Interviewer: The target is a DUF721 domain-containing protein from a Candidatus Saccharibacteria bacterium, with the sequence: MQSLQDIMGNRNFDEPVEVTVIKDFVRKQFQMDVGVYLQTHSITITTPSSGLAGSLRPLLHKLKKELKTEKKLFIRIG

The starting nanobody, numbered sequentially, is: QVQLVESGGGVVQTGDSLMLSCTVSGHISSDYDAGWFRQTPRKQREFVAAITRSLGLTIYGNSVKGRFTVSRDNAKNMVYLRMNSLKPEDTAVYFCAVLRDGPPLSRPAEDYDYWGQGTQVTVSS

Predicted complex (target, then binder):
Amino acid sequence: MQSLQDIMGNRNFDEPVEVTVIKDFVRKQFQMDVGVYLQTHSITITTPSSGLAGSLRPLLHKLKKELKTEKKLFIRIG
Amino acid sequence: QVQLVESGGGVVQTGDSLMLSCTVSGHISSDYDAGWFRQTPRKQREFVAAITRSLGLTIYGNSVKGRFTVSRDNAKNMVYLRMNSLKPEDTAVYFCAVLRDGPPLSRPAEDYDYWGQGTQVTVSS
């Protein structure tokens, strides 16, 4: 019988690959950090910078395609 | 046709850095995803890194994450692998590969359409 800690350890994920990929992309391309939050049907990218948000919005369709995700991508300032 | 030629391999010491280059030539635009793989004589070919064609999204194998960086220069049709903090375990033949029709950020070697001949990297203790 597996212990409770073994069962929870199998679900103890490091940062999801999509989060890491998006953060790395923004850091390389724009030298800025963003928050990235995955939900069931969406990925939300957060930034306090309206300039960065404006730069990212036209890229979201291509970002979704190159991530191989069915989730909708959103940007929030904050 | 499409040709891939790796360069930059050699013998280095533990802790050194090395940069591999892959020249992509022939009848091809920059419309490809690229990957790096490595092979030792007794193991299956191991995924090292991949980079997408438009945005340059990257993924890495667990054994190299944080130490290796893949990049590309689409104007020159070049793909690069910068290897920092090299260890003896990184000793392998390194292959550049490109994928034109298939899923982006692909780890399986069988998804890649064209391959280079490889370049040897040897890391001494």
């Amino acid at each position: 019988m597996q212990s409770l800690q073994d069962i929870m350890g199998n679900r103890n994920f490091d940062e999801p690959v999509e989060v890491t990929v998006i953060k790395d992309f923004v850091r390389k391309q724009f030298q800025m950090d963003v928050g990235v939050y995955l939900q069931t049907h969406s990925i939300t990218i957060t930034t306090p910078s309206s300039g960065l948000a404006g730069s990212l919005r036209p890229l979201l369709h291509k970002l979704k395609k190159e991530l191989k995700t069915e989730k909708k991508l959103f940007i929030r300032i904050g | 046709q499409v040709q891939l030629v790796e360069s930059g391999g050699g013998v280095v010491q533990t802790g050194d850095s090395l940069m591999l280059s892959c020249t992509v030539s022939g009848h091809i635009s920059s419309d490809y995803d690229a990957g790096w793989f490595r092979q030792t004589p007794r193991k299956q070919r191991e995924f090292v890194a991949a980079i997408t064609r438009s945005l340059g999204l990257t993924i890495y194998g667990n054994s190299v994450k944080g130490r290796f960086t893949v990049s590309r220069d689409n104007a020159k049709n070049m793909v690069y692998l910068r290897m920092n903090s090299l260890k003896p375990e990184d000793t392998a033949v390194y292959f550049c590969a490109v994928l034109r029709d298939g899923p982006p950020l692909s780890r399986p070697a069988e998804d890649y359409d064209y391959w280079g001949q490889g370049t040897q990297v040897t890391v001494s203790s």

Designer: Every structure and outcome here is computed, so a prediction, not an assay, decides how each variant fares.

Interviewer: Take T52R with T58Y. In the binder's CDR2, Thr52 hydrogen-bonds to and rests against target Glu66, while Thr58 grazes target Val21. Do they give better affinity than the starting design, our reference?

Designer: No, predicted affinity is far poorer, and no reliable binding pose emerges. Arginine could pair with glutamate, but may be too long to replace threonine's close contact. The tyrosine could also be responsible.

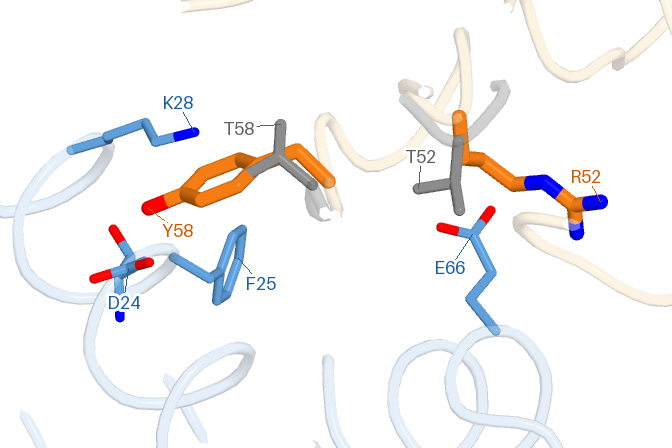
T52R and T58Y near target Asp24, Phe25, Lys28 and Glu66, with old side chains gray, new ones orange and target residues blue. Each close-up shows one of several predicted models, with close polar atoms joined by dashes; the discussion ignores those that don't recur across predictions.

Interviewer: R53M and G56N change CDR2 residues that only brush the target, Arg53 at Glu66 and Gly56 at Lys28 and Glu66. Is the binder improved?

Designer: It appears not; predicted binding worsens greatly, with no dependable pose. Glycine permits backbone turns that other residues resist, so it may matter despite touching so little.

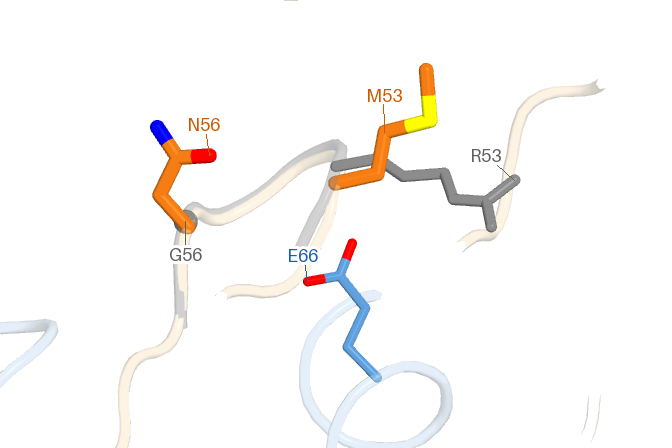
R53M and G56N beside target Glu66.

Interviewer: In CDR3, Pro104 lies against target Glu66 and Lys68, and Ser106 makes no lasting contact. Do P104L and S106A tighten or loosen the modelled complex?

Designer: They loosen it greatly. Leu104 meets target Leu67 instead, and Ala106 stays unengaged. Binder Asp33 gains a salt bridge to target Lys68, but binder Arg53 ends up near that same positive charge, and Thr52 stops packing against Glu66. Losing proline's rigidity may unsettle the loops.

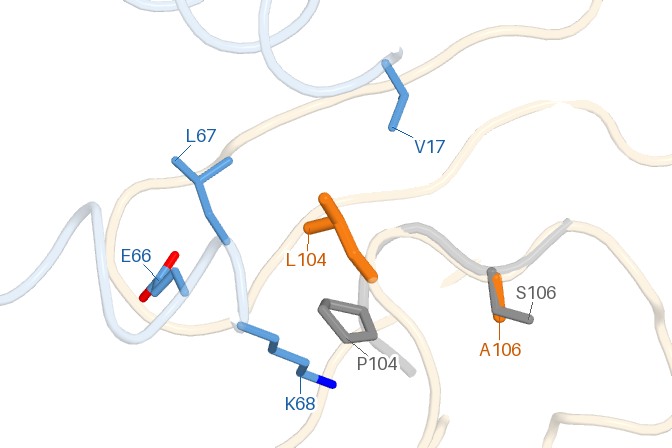
P104L and S106A with target Val17, Glu66, Leu67 and Lys68.

Interviewer: L55H comes with G56R. Leu55, in CDR2, nestles against target Phe25, Lys62, Leu63 and Glu66, with a backbone hydrogen bond to Glu66, and Gly56 is its lightly touching neighbor. Does this reduce binding?

Designer: Yes, predicted binding falls sharply, and the model cannot place the binder with confidence. Polar histidine probably suits that greasy patch poorly, and arginine may strain the turn.

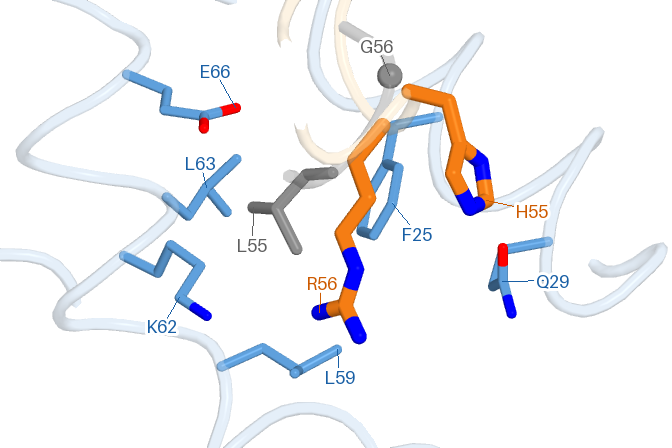
L55H and G56R near target Phe25, Lys62, Leu63 and Glu66.

Interviewer: Binder Leu57 sits among target Val21, Phe25, Leu63, Glu66 and Leu67, and Pro104 against Glu66 and Lys68. Do L57W and P104Y give better affinity than the reference?

Designer: No, computed affinity is much poorer, without a credible pose. Leucine already reaches across this hydrophobic surface between helices, so tryptophan may simply be too large, though the proline is lost too.

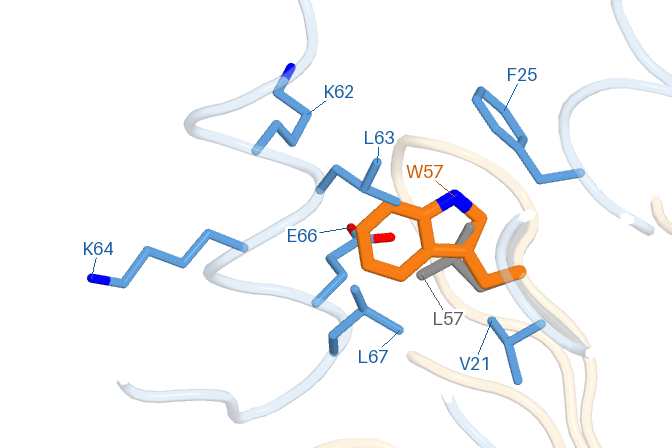
L57W among target Val21, Phe25, Leu63, Glu66 and Leu67.

Interviewer: R53F and L55F put aromatic rings at the binder's glancing Glu66 contact and at its leucine beside target Phe25 and Leu63. Is that an improvement?

Designer: Apparently not; predicted binding is far worse, and the pose is uncertain. Phenylalanine keeps position 55 hydrophobic, but two rigid rings may crowd the loop.

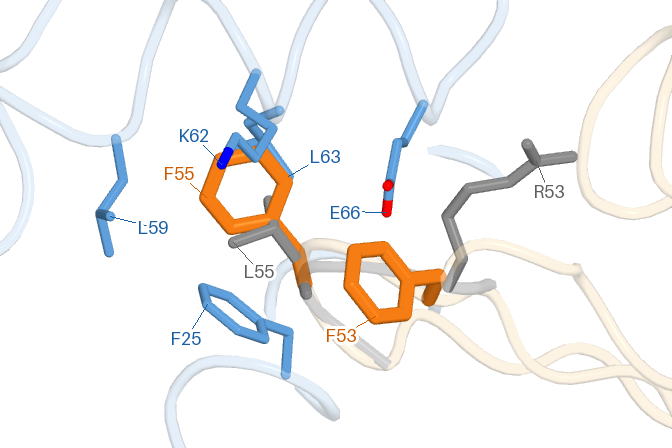
R53F and L55F near target Phe25, Lys62, Leu63 and Glu66.

Interviewer: G56Q and L57Y replace the binder's glycine near target Lys28 and its leucine between Val21 and Leu67. Is the modelled complex tighter or looser?

Designer: Much looser, with no trustworthy pose. Tyrosine brings bulk and a hydroxyl to a largely nonpolar site, while glutamine may restrict the backbone.

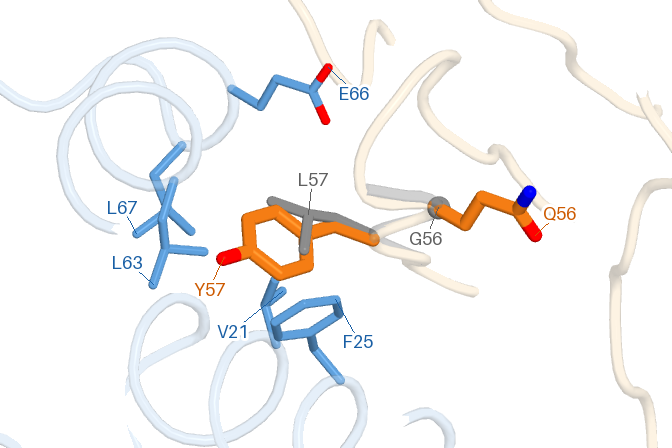
G56Q and L57Y near target Val21, Phe25, Leu63, Glu66 and Leu67.

Interviewer: L57Y, at that same hydrophobic site, now comes with L105V in CDR3, where Leu105 just skims target Glu66 and Leu67. Does this reduce binding?

Designer: Yes, heavily in the prediction, and again no pose is convincing. Every variant with an aromatic at 57 has fared badly, suggesting limited room, although each carries a second mutation.

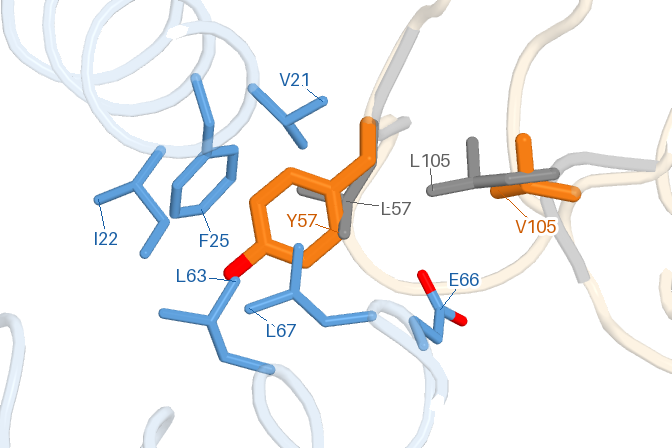
L57Y and L105V near target Val21, Phe25, Leu63, Glu66 and Leu67.

Interviewer: Binder Arg53 lightly touches target Glu66, and Pro103 in CDR3 lightly touches Lys68. Do R53P and P103S give better affinity?

Designer: Yes, predicted affinity is better, and this becomes the reference. Pro53 packs against Glu66, while Ser103 still only grazes Lys68. Binder Asp33, in CDR1, forms a salt bridge with Lys68, and binder Ile59 settles against target Val17. Proline may brace CDR2. Removing arginine's charge may help too, but cannot be the whole story, since the methionine and phenylalanine variants also removed it.

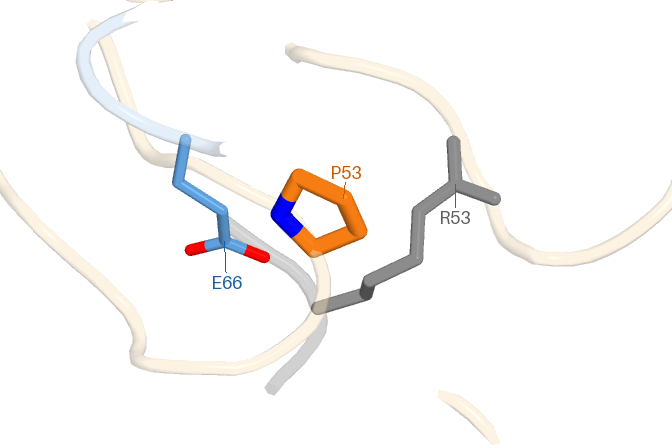
R53P beside target Glu66.

Interviewer: From that reference, consider L55F with P104A. Leu55 contacts target Phe25, Lys62, Leu63 and Glu66, and Pro104 now rests on Leu67 and Lys68. Is the binder improved?

Designer: It appears not; predicted binding is much weaker. Phe55 keeps leucine's contacts and adds target Leu59, but Ala104 hardly reaches Lys68. Binder Ser54 trades its hydrogen bond to Lys62 for one to Glu66. The ring may shift CDR2 while alanine gives up CDR3 packing.

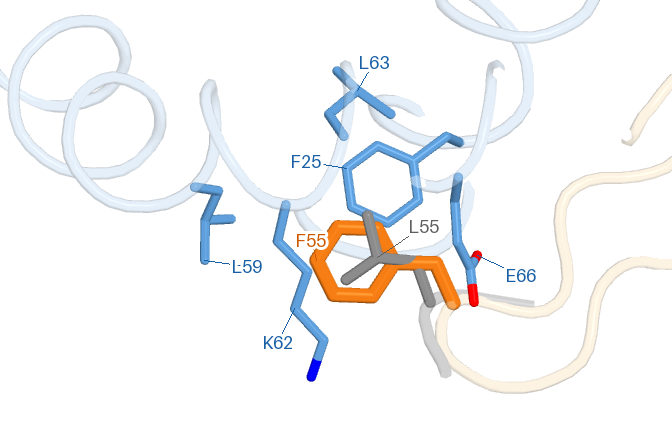
L55F among target Phe25, Leu59, Lys62, Leu63 and Glu66.

Interviewer: Binder Pro53 leans on target Glu66. Ser54 hydrogen-bonds to and packs against Lys62, and its backbone bonds to Glu66. Do P53L and S54F tighten or loosen the modelled complex?

Designer: They loosen it greatly, and the binder sits differently. Both new residues make backbone hydrogen bonds to Glu66, and Phe54 covers the Phe25 and Leu63 patch that Leu55 occupies in the reference. The ring may pull the loop out of register.

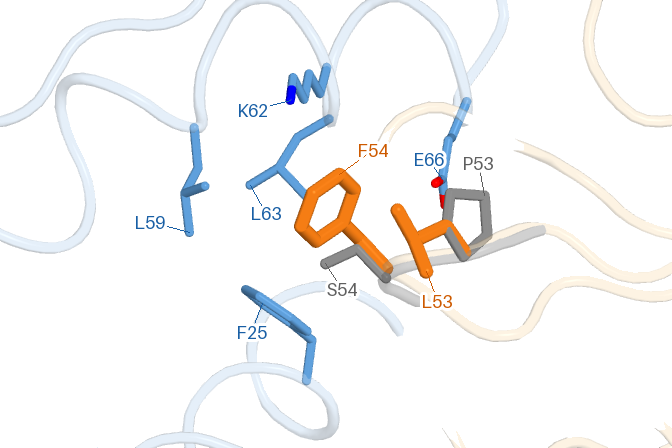
P53L and S54F with target Phe25, Leu59, Lys62, Leu63 and Glu66.

Interviewer: S54R changes that serine at target Lys62 and Glu66, and D101I changes a CDR3 residue with no stable contact. Do they reduce binding?

Designer: Yes, predicted binding drops, though less severely than with the earlier losses. Arg54 keeps the backbone bond and packs against Glu66 but leaves Lys62, perhaps through charge repulsion. Ile101 remains unengaged. Binder Ser103 gains a backbone hydrogen bond to target Lys68 as Pro104 loses its packing there.

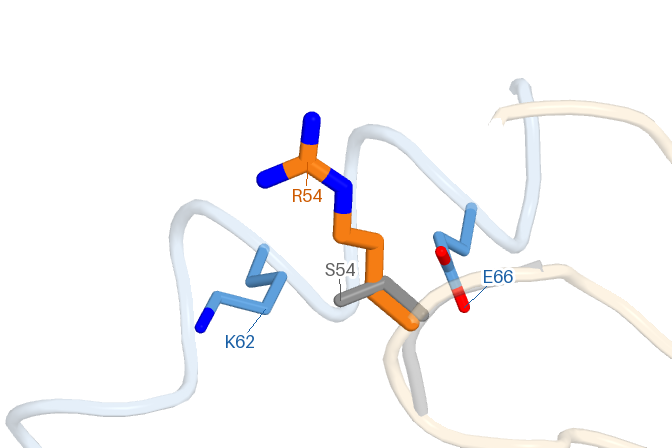
S54R beside target Lys62 and Glu66.

Interviewer: What about S54R with L55N, replacing both the serine at target Lys62 and the leucine at Phe25 and Leu63? Is affinity better than the reference's?

Designer: No, it is predicted to be far poorer, with no secure pose. The previous arginine variant still docked, so suspicion falls on asparagine, which is roughly leucine's size but polar.

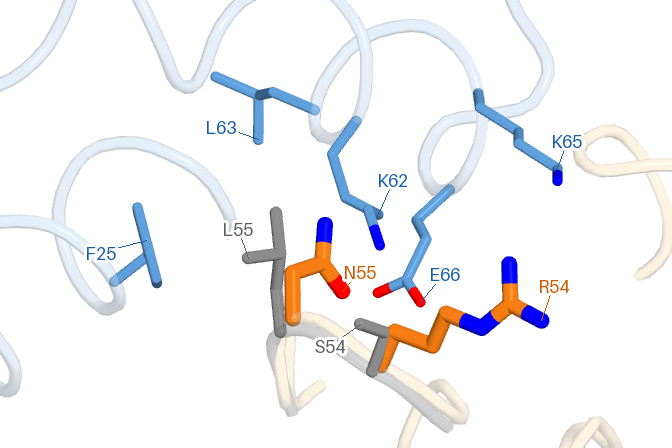
S54R and L55N near target Phe25, Lys62, Leu63 and Glu66.

Interviewer: L55Y alters the same hydrophobic contact, and G102W replaces a CDR3 glycine whose backbone hydrogen-bonds to target Lys68. Is the binder improved?

Designer: It seems not; computed binding is far worse and the placement unreliable. Tyrosine may fit leucine's space poorly, and tryptophan could distort the backbone that meets Lys68.

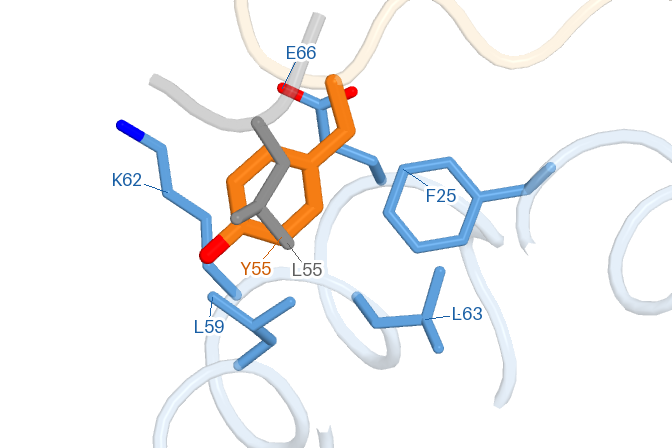
L55Y near target Phe25, Leu59, Lys62, Leu63 and Glu66.

Interviewer: S54Y and L57M replace the binder's serine at target Lys62 and its leucine spanning Val21, Phe25, Leu63, Glu66 and Leu67. Does the modelled complex tighten or loosen?

Designer: It loosens considerably. Met57 keeps all of leucine's partners. Tyr54 leaves Lys62, hydrogen-bonds to target Lys65, packs against it and Glu66, and retains the backbone bond. Binder Pro53 loses its Glu66 packing. The contacts don't clearly explain so large a drop, though tyrosine's bulk or methionine's flexibility might.

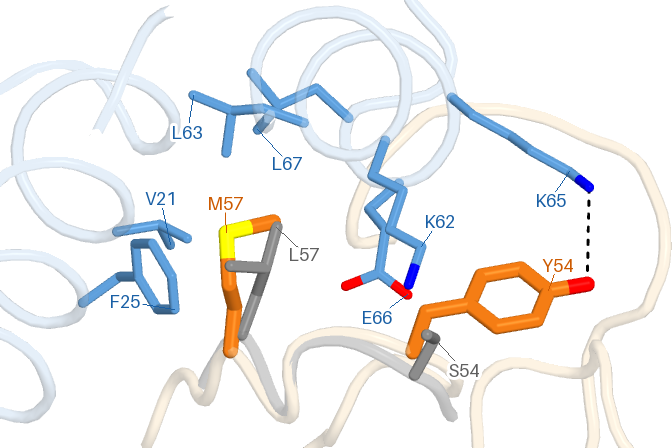
S54Y and L57M with target Val21, Phe25, Lys62, Leu63, Lys65, Glu66 and Leu67.

Interviewer: Binder Ser54 bonds to target Lys62 and Glu66, and Ser103 grazes Lys68. Do S54I and S103N reduce binding?

Designer: No, they increase predicted binding, giving a new reference. Ile54 gives up Lys62 but packs against Glu66 and keeps the backbone bond. Asn103 makes a backbone hydrogen bond to Lys68, and binder Ile59 adds target Val21. Pro53 and Leu55 stop packing against Glu66, as does Pro104 against Lys68. The variant with S54R and D101I made similar contacts and fared worse, so perhaps a compact, uncharged side chain suits 54, but neither mutation is isolated.

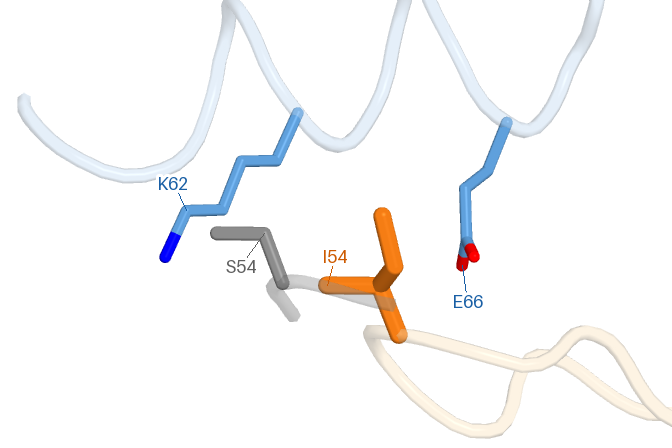
S54I beside target Lys62 and Glu66.

Interviewer: Ile59, in the binder's CDR2, now rests on target Val17 and Val21. Does I59L alone give better affinity?

Designer: Yes, predicted affinity improves, and it is carried forward. Leu59 touches the same two valines, so the contacts don't explain the gain. Branching farther from the backbone may let it fit that helix more comfortably.

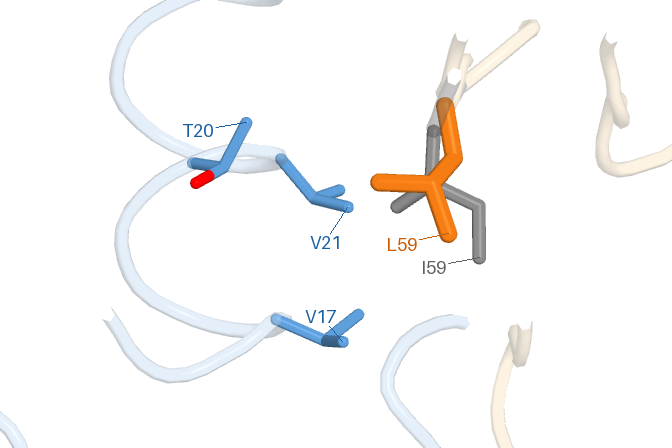
I59L beside target Val17, Thr20 and Val21.

Interviewer: Which design is best overall?

Designer: That one, with R53P, S54I, I59L and Asn103 in place of the original proline. It is predicted to bind far better than the starting design, with a confidently modelled interface: QVQLVESGGGVVQTGDSLMLSCTVSGHISSDYDAGWFRQTPRKQREFVAAITPILGLTLYGNSVKGRFTVSRDNAKNMVYLRMNSLKPEDTAVYFCAVLRDGNPLSRPAEDYDYWGQGTQVTVSS

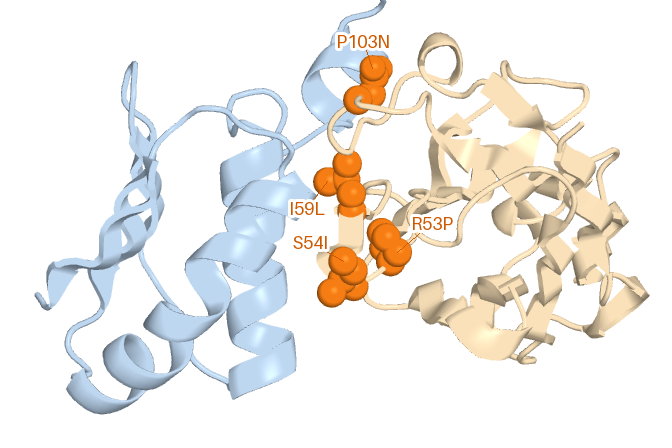
The whole final complex, with the target pale blue, the binder pale orange and side chains that differ from the start as orange spheres.

Interviewer: What does this target want from a binder?

Designer: The predictions favor medium-sized aliphatic side chains from CDR2 on its helices: Leu55 against target Phe25, Lys62 and Leu63, Leu57 against Val21, Phe25, Leu63, Glu66 and Leu67, and Leu59 against Val17 and Val21. Target Glu66 is the polar anchor, hydrogen-bonded by binder Thr52 and the backbones of Ile54 and Leu55. Around that core, target Lys68 takes a salt bridge from binder Asp33 and a backbone hydrogen bond from Asn103, while framework Lys65 of the binder pairs with target Asp24.

They also favor proline at 53 and keeping Gly56, Gly102 and Pro104, probably for loop shape. They disfavor aromatics at 54, 55 and 57, polar residues at 55, and arginine at 52, 54 or 56. Only I59L is tested alone, so the other preferences are inferred from paired mutations and contacts.